Engineer: The target is a bacterial GAF domain-containing protein, and the binder is a 65-residue minibinder.

Target sequence: MSPEELSYLIPEDVLARLREVASAPNAKERLPFEVVHILKNNYPYYDWVGIYNLEEDDTLVLGPFLGKPSPHTRIKTDSGICGAAVREEQTIIIDDVNADPRYLACSLETKSEIVVPIFKNGVVVGEIDIDSHKHAAFTEVDRKLLEEIAVILSQVY

Starting binder: MKEHFENWKKYAKKNPMYAKYGLMSGVQDLRGKDTPEDIEEKEMYLELLKELLTPEEYEEFMASL

Here is the predicted structure of the unmutated complex.
Amino acid sequence: MSPEELSYLIPEDVLARLREVASAPNAKERLPFEVVHILKNNYPYYDWVGIYNLEEDDTLVLGPFLGKPSPHTRIKTDSGICGAAVREEQTIIIDDVNADPRYLACSLETKSEIVVPIFKNGVVVGEIDIDSHKHAAFTEVDRKLLEEIAVILSQVY
Amino acid sequence: MKEHFENWKKYAKKNPMYAKYGLMSGVQDLRGKDTPEDIEEKEMYLELLKELLTPEEYEEFMASL
Repeated sequence: MSPEELSYLIPEDVLARLREVASAPNAKERLPFEVVHILKNNYPYYDWVGIYNLEEDDTLVLGPFLGKPSPHTRIKTDSGICGAAVREEQTIIIDDVNADPRYLACSLETKSEIVVPIFKNGVVVGEIDIDSHKHAAFTEVDRKLLEEIAVILSQVY
Repeated sequence: MKEHFENWKKYAKKNPMYAKYGLMSGVQDLRGKDTPEDIEEKEMYLELLKELLTPEEYEEFMASL
């Protein structure tokens, strides 16, 4: 089945596919990219999708991504919206990045952002970061889906 | 010297699969964008892709653009 034939999976089907990948023998290697790939290809308003992994020196280090590369392959947890999600230990939804002083500019086209922490045993180990070219692109529907995906991702941490 | 290029080289060395697909996606997103900065950015990503792709894969990717 071609990528063009796989568009518009409902959230239930996205989660089912990711749970299947998570239970495969190579899940540690494959699941992070599969998350980025299915999100980027299924949701047209997800213009950049990436996962950052939290390292021992309080640095978020870029893992898989799709979309225009940003200059931020490494982000300290004291900076940006991504750093704020680690410190606050909760999902952050920003309807207008240009009105938020924490935003680390990476693309002039970006209008809104969602950052979802990944928890393992109650501790932040990484995060899902998604940018959109639409203002206020992310709602509670996106939050719920992405928080469930973060739980699935935690299995490979 | 470009600090961003060195950061991307380090990233690509540690994450060759992620860099391959991500940088290919980035070059595709820069198609038709012709500011001096966009051109320089595309060339940087293409240089990294030459290291990540076989010559055959690289020519196939370039033909797809």

Where do they meet?

Analyst: Mainly along target residues Leu62 to Arg74, a stretch of strand and loop, with the target's helical Phe33 and Lys40 nearby. All structures and effects here come from comparing computed models, and none is measured.

Engineer: Would I regret ordering binder substitutions Tyr11 to Phe and Tyr21 to Phe together?

Analyst: Probably; predicted binding gets worse. Tyr11, in helix 1, hydrogen-bonds to the backbone of target Gly63, while Tyr21, in helix 2, rests on target Phe33. Both lose their hydroxyls, but the variant has no reliable placement to show which matters.

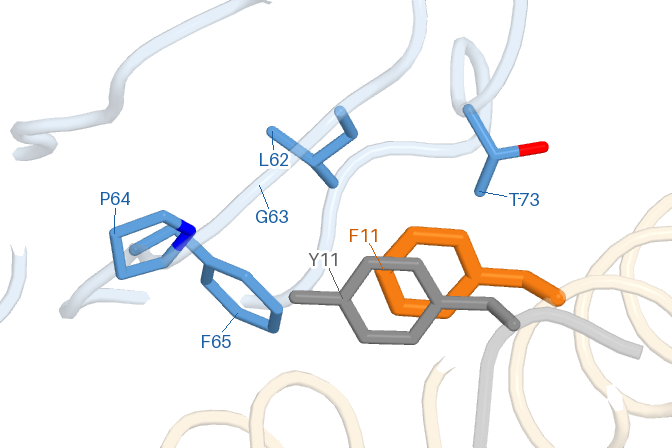
Binder Tyr11 to Phe, old side chain gray and new orange, with target Leu62, Gly63, Phe65 and Thr73 in blue. The close-ups each come from a single predicted structure, whose polar contacts are dashed; some don't hold up in repeat predictions, and the text doesn't count them.

Engineer: After Leu23 to Ile and Thr35 to Ser, does binding go down?

Analyst: No, it is predicted to go up, and this becomes the working design. In helix 2, Leu23 lies against target Pro69, whereas Ile23 only grazes Pro69 and Phe65. Loop residue 35 makes no lasting contact either way. Binder Asp29 trades a backbone hydrogen bond with target Lys68 for a salt bridge with Lys40, so the helix may settle differently.

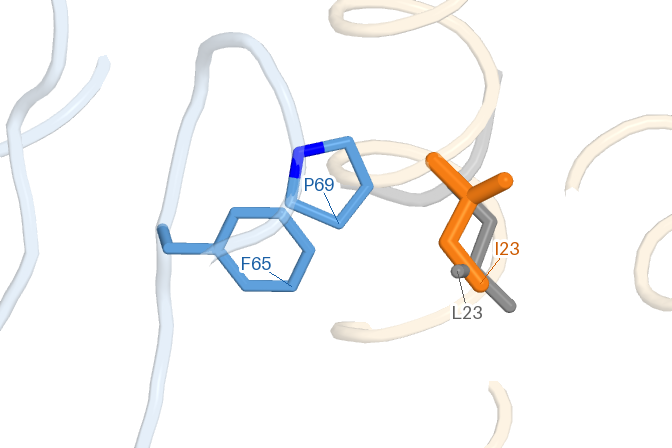
Binder Leu23 to Ile, with target Phe65 and Pro69.

Engineer: Do Gln28 to Glu and Glu41 to Pro make it a weaker binder?

Analyst: Yes, far weaker in the prediction. Residue 28 has no stable target contact before or after. Position 41 loses its salt bridge to target Lys68, and proline may also disrupt helix 3, though the two substitutions aren't separated.

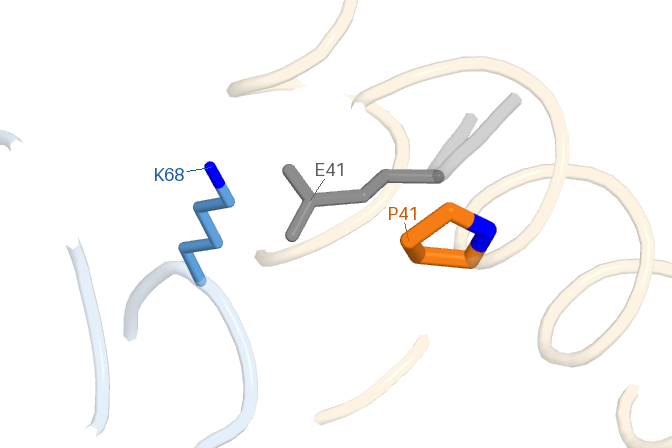
Binder Glu41 to Pro, with target Lys68.

Engineer: So if I introduce His4 to Leu, does binding go down?

Analyst: No, predicted binding holds about steady, so His4 stays. Either side chain reaches from helix 1 to target Pro71, apparently an even exchange.

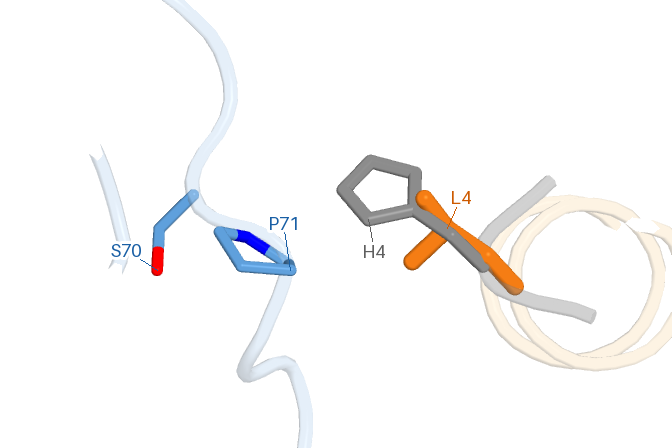
Binder His4 to Leu, with target Ser70 and Pro71.

Engineer: What would you expect Asn15 to Gln and Glu41 to Phe to do?

Analyst: Probably nothing to predicted binding, and neither is kept. Loop residue 15 still brushes target Leu62. Phe41 gives up the salt bridge but lies against target Pro69, Ser70 and Pro71. Binder His4 and Asp29 gain backbone hydrogen bonds as Asp29 loses target Lys40, so gains and losses may cancel.

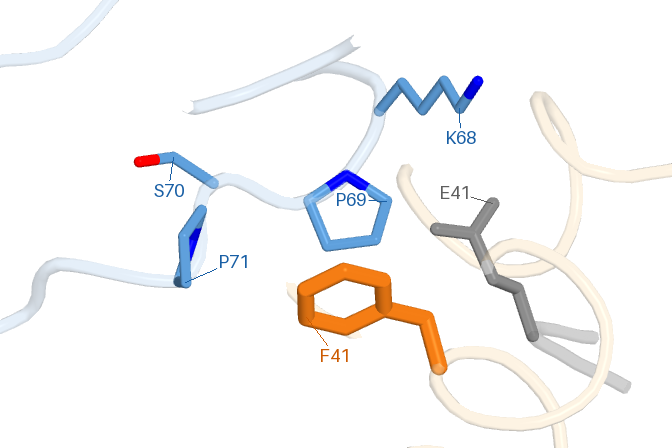
Binder Glu41 to Phe, with target Lys68 through Pro71.

Engineer: Would I regret ordering Tyr11 to Phe alone?

Analyst: Probably; computed binding gets much worse. The ring still meets target Leu62, Phe65 and Thr73, but the hydrogen bond to Gly63 disappears. That points to the hydroxyl as an anchor on the target's strand backbone.

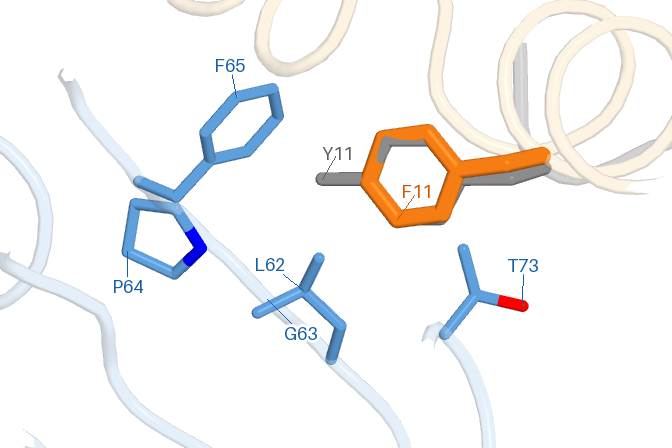
Binder Tyr11 to Phe, with target Leu62, Gly63, Phe65 and Thr73.

Engineer: After Ile23 to Asn, does binding fall?

Analyst: Yes, it is predicted to fall steeply. Ile23 touches target Phe65 and Pro69 only lightly, yet with Asn the binder's placement becomes uncertain. A polar amide may be poorly suited to those nonpolar rings.

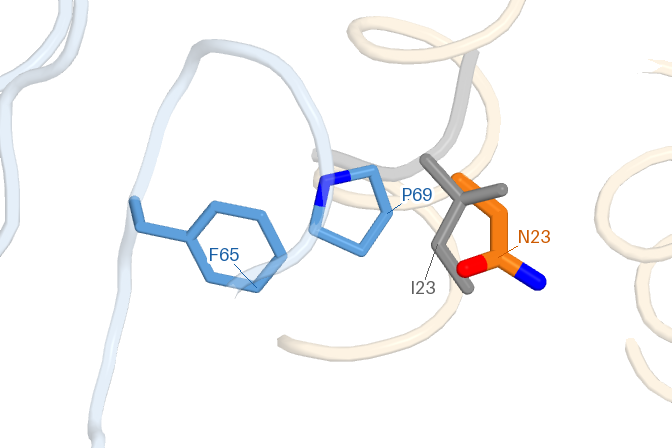
Binder Ile23 to Asn, with target Phe65 and Pro69.

Engineer: Does Tyr21 to Trp weaken the binder?

Analyst: Yes, greatly, as modelled. Trp keeps target Phe33 and adds Val36, His37 and Pro64 through Leu66. Meanwhile binder Tyr11 loses target Phe65 and gains a backbone hydrogen bond to Leu62. The larger ring may shift that anchor, so broader contact need not mean a better fit.

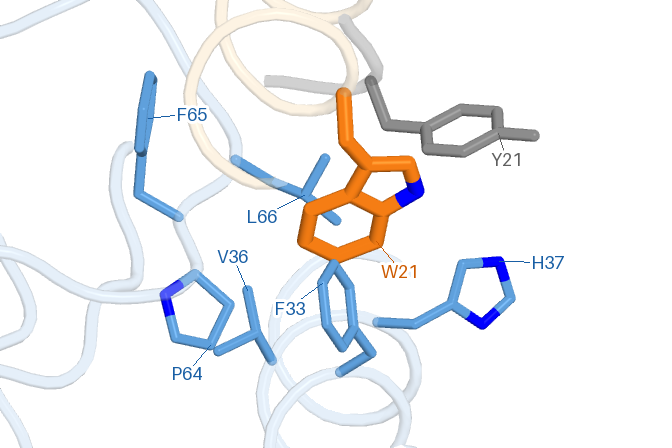
Binder Tyr21 to Trp, with target Phe33, Val36, His37 and Pro64 through Leu66.

Engineer: If I introduce Ser25 to Asn, does binding drop?

Analyst: Yes, predicted binding drops. This helix 2 position still touches target Leu66 but loses its hydrogen bond to the Gly63 backbone, and binder Asp29 loses its salt bridge. Serine's short reach probably suits this spacing better.

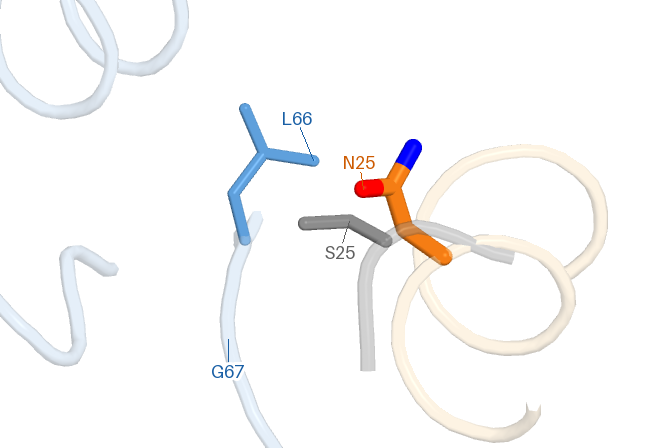
Binder Ser25 to Asn, with target Leu66 and Gly67.

Engineer: What should I expect from Asn7 to Ile with Tyr21 to Phe?

Analyst: About the same predicted binding, so the working design stands. Ile7, in helix 1, meets target Thr73 more fully than Asn does, and Phe21 keeps target Phe33. The hydroxyl at 21 looks dispensable, unless Ile7 masks its loss.

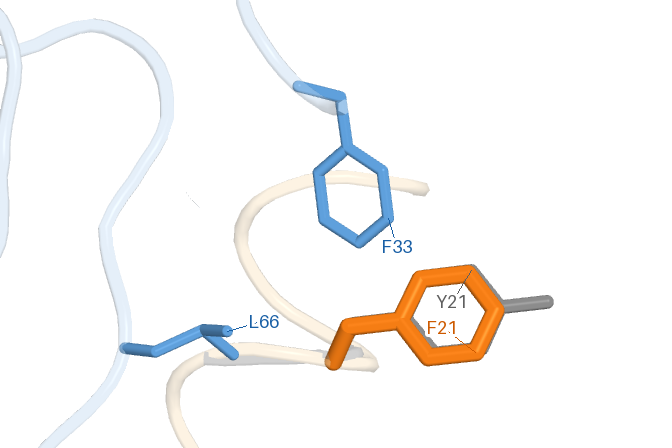
Binder Tyr21 to Phe, with target Phe33 and Leu66.

Engineer: Is Asn7 to Glu with Trp8 to Met an order I'd regret?

Analyst: No, it improves predicted binding, and both carry forward. Glu7 only skims target Pro71 and Thr73. Met8 keeps target Phe65 and Pro69 but gives up Leu62, Thr73 and the backbone hydrogen bond to Ser70. Flexible methionine might seat helix 1 more easily, but the contacts don't explain the gain.

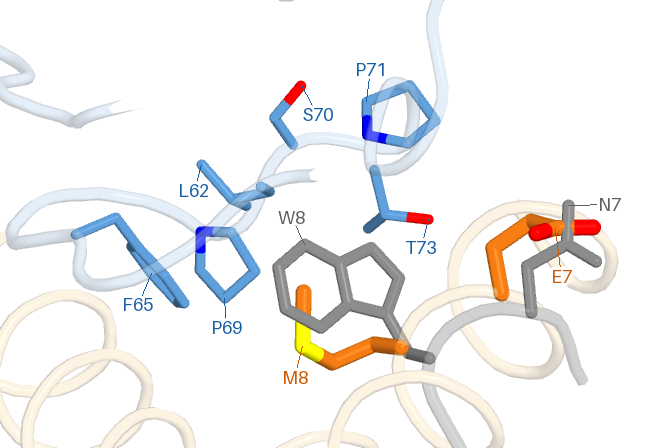
Binder Trp8 to Met and Asn7 to Glu, with target Phe65, Pro69, Ser70, Pro71 and Thr73.

Engineer: After Tyr18 to Trp and Gly22 to Lys, does binding go down?

Analyst: Yes, sharply in the prediction, with no dependable bound arrangement. In helix 2, Tyr18 sits against target Gly63 and Pro64, and Gly22 lies just off target Phe65 through Gly67. Enlarging both may crowd the strand.

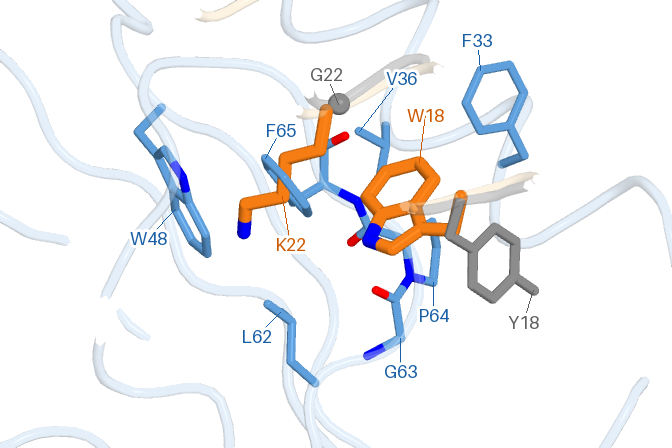
Binder Tyr18 to Trp and Gly22 to Lys, overlaid on the earlier pose, with target Phe33 and Leu62 through Phe65.

Engineer: Does His4 to Leu make the current working design weaker?

Analyst: Not weaker; predicted stronger, in fact, and it is kept. Where His4 meets only target Pro71, Leu4 now covers Pro69 and Ser70 too. This substitution is neutral beside Asn7 and Trp8, so the changed neighbours, perhaps the smaller Met8, may let it reach along the loop.

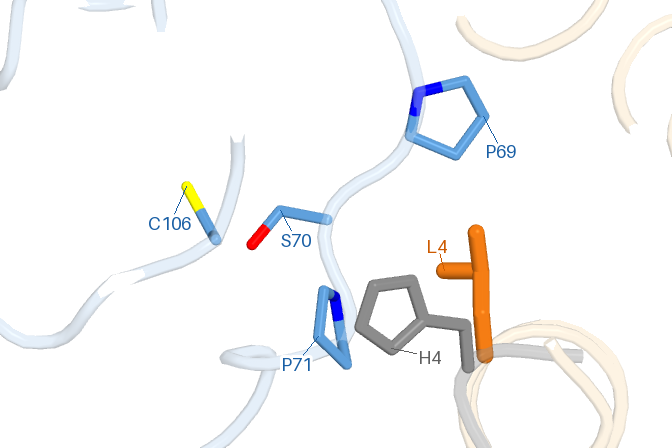
Binder His4 to Leu, with target Pro69, Ser70 and Pro71.

Engineer: So if I introduce Glu7 to Asp and Tyr18 to Arg, does binding drop?

Analyst: Yes, computed binding drops a long way. Arg18 retains target Phe33, Gly63 and Pro64 and adds a backbone hydrogen bond to Leu62. However, the shorter Asp7 scarcely reaches target Pro71, and binder Leu4 loses target Pro69 and Ser70. Both that loosening and a charge on a nonpolar patch could contribute.

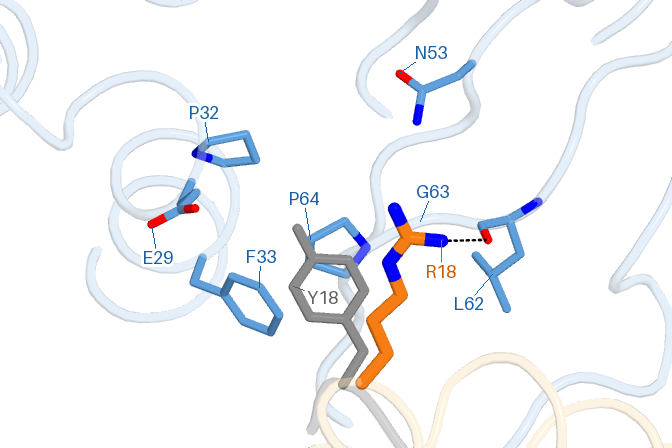
Binder Tyr18 to Arg, with target Phe33 and Leu62 through Pro64.

Engineer: What would you expect of Tyr11 to Glu with Tyr18 to Leu?

Analyst: Much weaker predicted binding, with no trustworthy placement. The variant removes two rings that cover target Leu62 through Phe65, and a glutamate carboxylate cannot donate a hydrogen bond as tyrosine can.

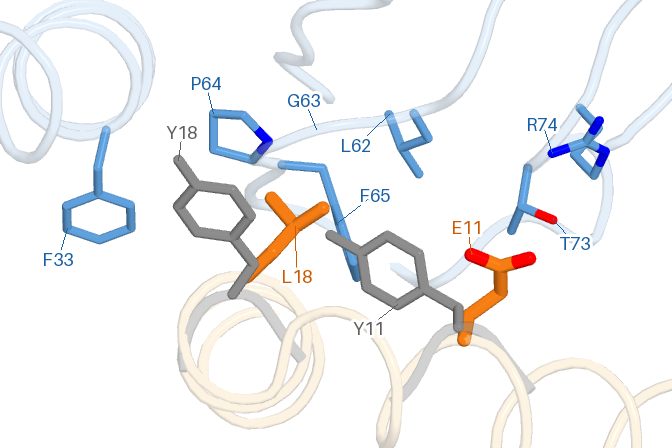
Binder Tyr11 to Glu and Tyr18 to Leu, overlaid on the earlier pose, with target Phe33 and Leu62 through Phe65.

Engineer: Would I regret Leu4 to Trp with Tyr18 to Phe?

Analyst: Probably; modelled binding gets far worse. Trp4 keeps target Pro69 and Pro71 but loses Ser70, while Phe18 keeps target Gly63 and Pro64 but loses Phe33. Either the added bulk or the missing hydroxyl could be responsible.

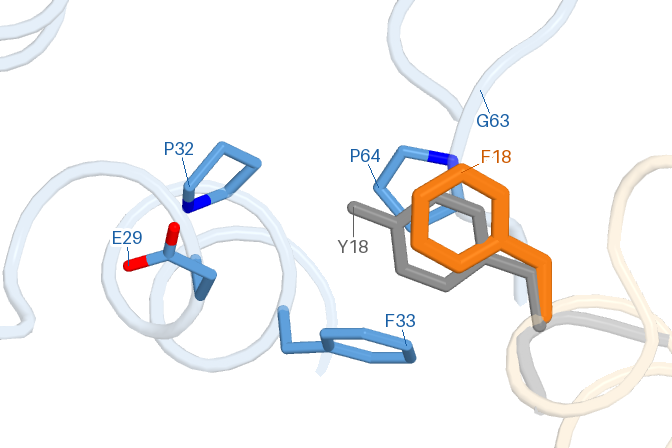
Binder Tyr18 to Phe, with target Phe33, Gly63 and Pro64.

Engineer: After Leu4 to Glu and Tyr11 to Asp, does binding decline?

Analyst: Yes, the predicted decline is large, and the bound position is unresolved. Acids replace side chains facing the target's loop prolines, Leu62 and Phe65, surfaces that probably offer little to repay stripping water from a charge.

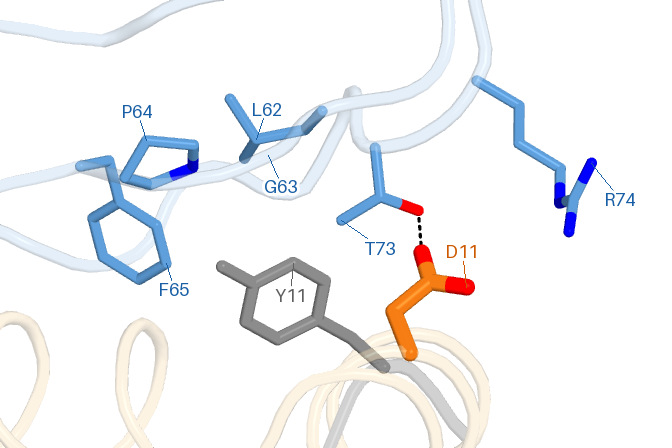
Binder Tyr11 to Asp, with target Leu62 through Phe65, Thr73 and Arg74.

Engineer: Do Met8 to Val and Gly22 to Leu make a weaker binder?

Analyst: Yes, far weaker by prediction, with no convincing docked structure. Valine may be too short to reach target Phe65 and Pro69 as methionine does, and leucine may not fit where glycine approaches the target's strand.

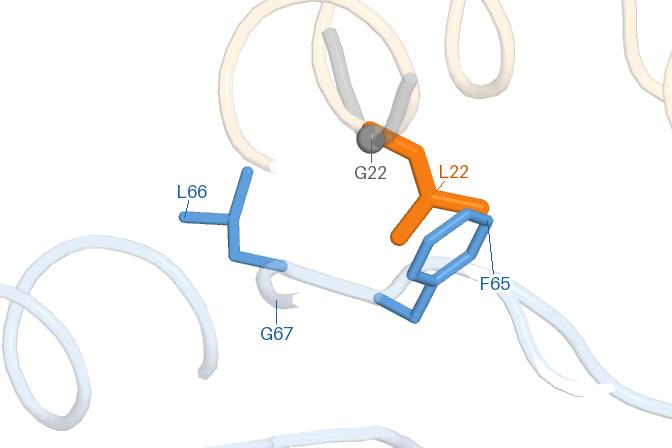
Binder Gly22 to Leu, overlaid on the earlier pose, with target Phe65, Leu66 and Gly67.

Engineer: If I introduce Glu41 to Lys, does binding go down?

Analyst: No, it is predicted to stay about level, and Glu41 remains. The salt bridge to target Lys68 goes, while binder Asp29 and the like-charged Lys33 now lie near that lysine. The bridge seems expendable, so its loss alone is unlikely to explain the Pro41 variant.

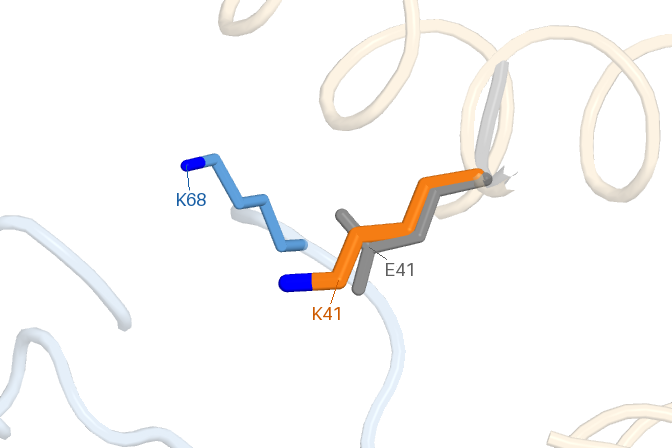
Binder Glu41 to Lys, with target Lys68.

Engineer: Which design is best overall?

Analyst: The one carrying His4 to Leu, Asn7 to Glu, Trp8 to Met, Leu23 to Ile and Thr35 to Ser. It is predicted to bind far better than the start, with a confidently modelled interface.

Its sequence: MKELFEEMKKYAKKNPMYAKYGIMSGVQDLRGKDSPEDIEEKEMYLELLKELLTPEEYEEFMASL

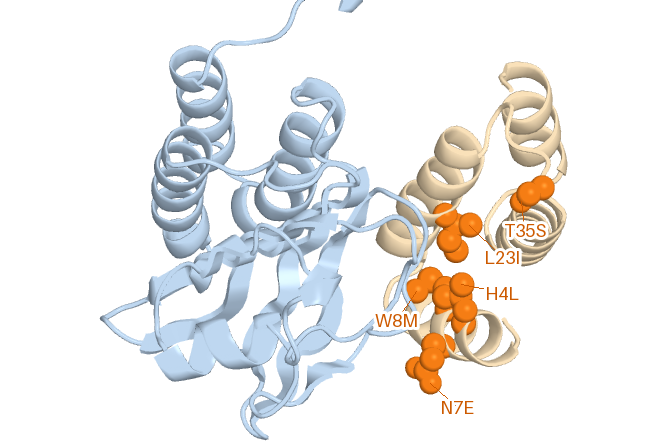
The final complex, target pale blue and binder pale orange, with side chains that differ from the start as orange spheres.

Engineer: What does this target want from a binder?

Analyst: The predictions favor hydrogen bonds to its backbone, surrounded by closely fitting nonpolar groups. Binder Tyr11 and Ser25 supply hydroxyls for target Gly63 and Gly67, while binder Tyr18 and a Tyr or Phe at 21 cover target Phe33. Binder Leu4, alongside Glu7 and Met8, suits the target's Pro69 to Pro71 loop, with a nonpolar Ile23 nearby. Binder position 41 seems tolerant, accepting Lys or Phe.

They disfavor removing the Tyr11 hydroxyl, Trp at 21, and Asn at 23 or 25. Replacing Tyr18, enlarging Gly22 and putting proline in helix 3 also look risky, though each appears only in paired substitutions.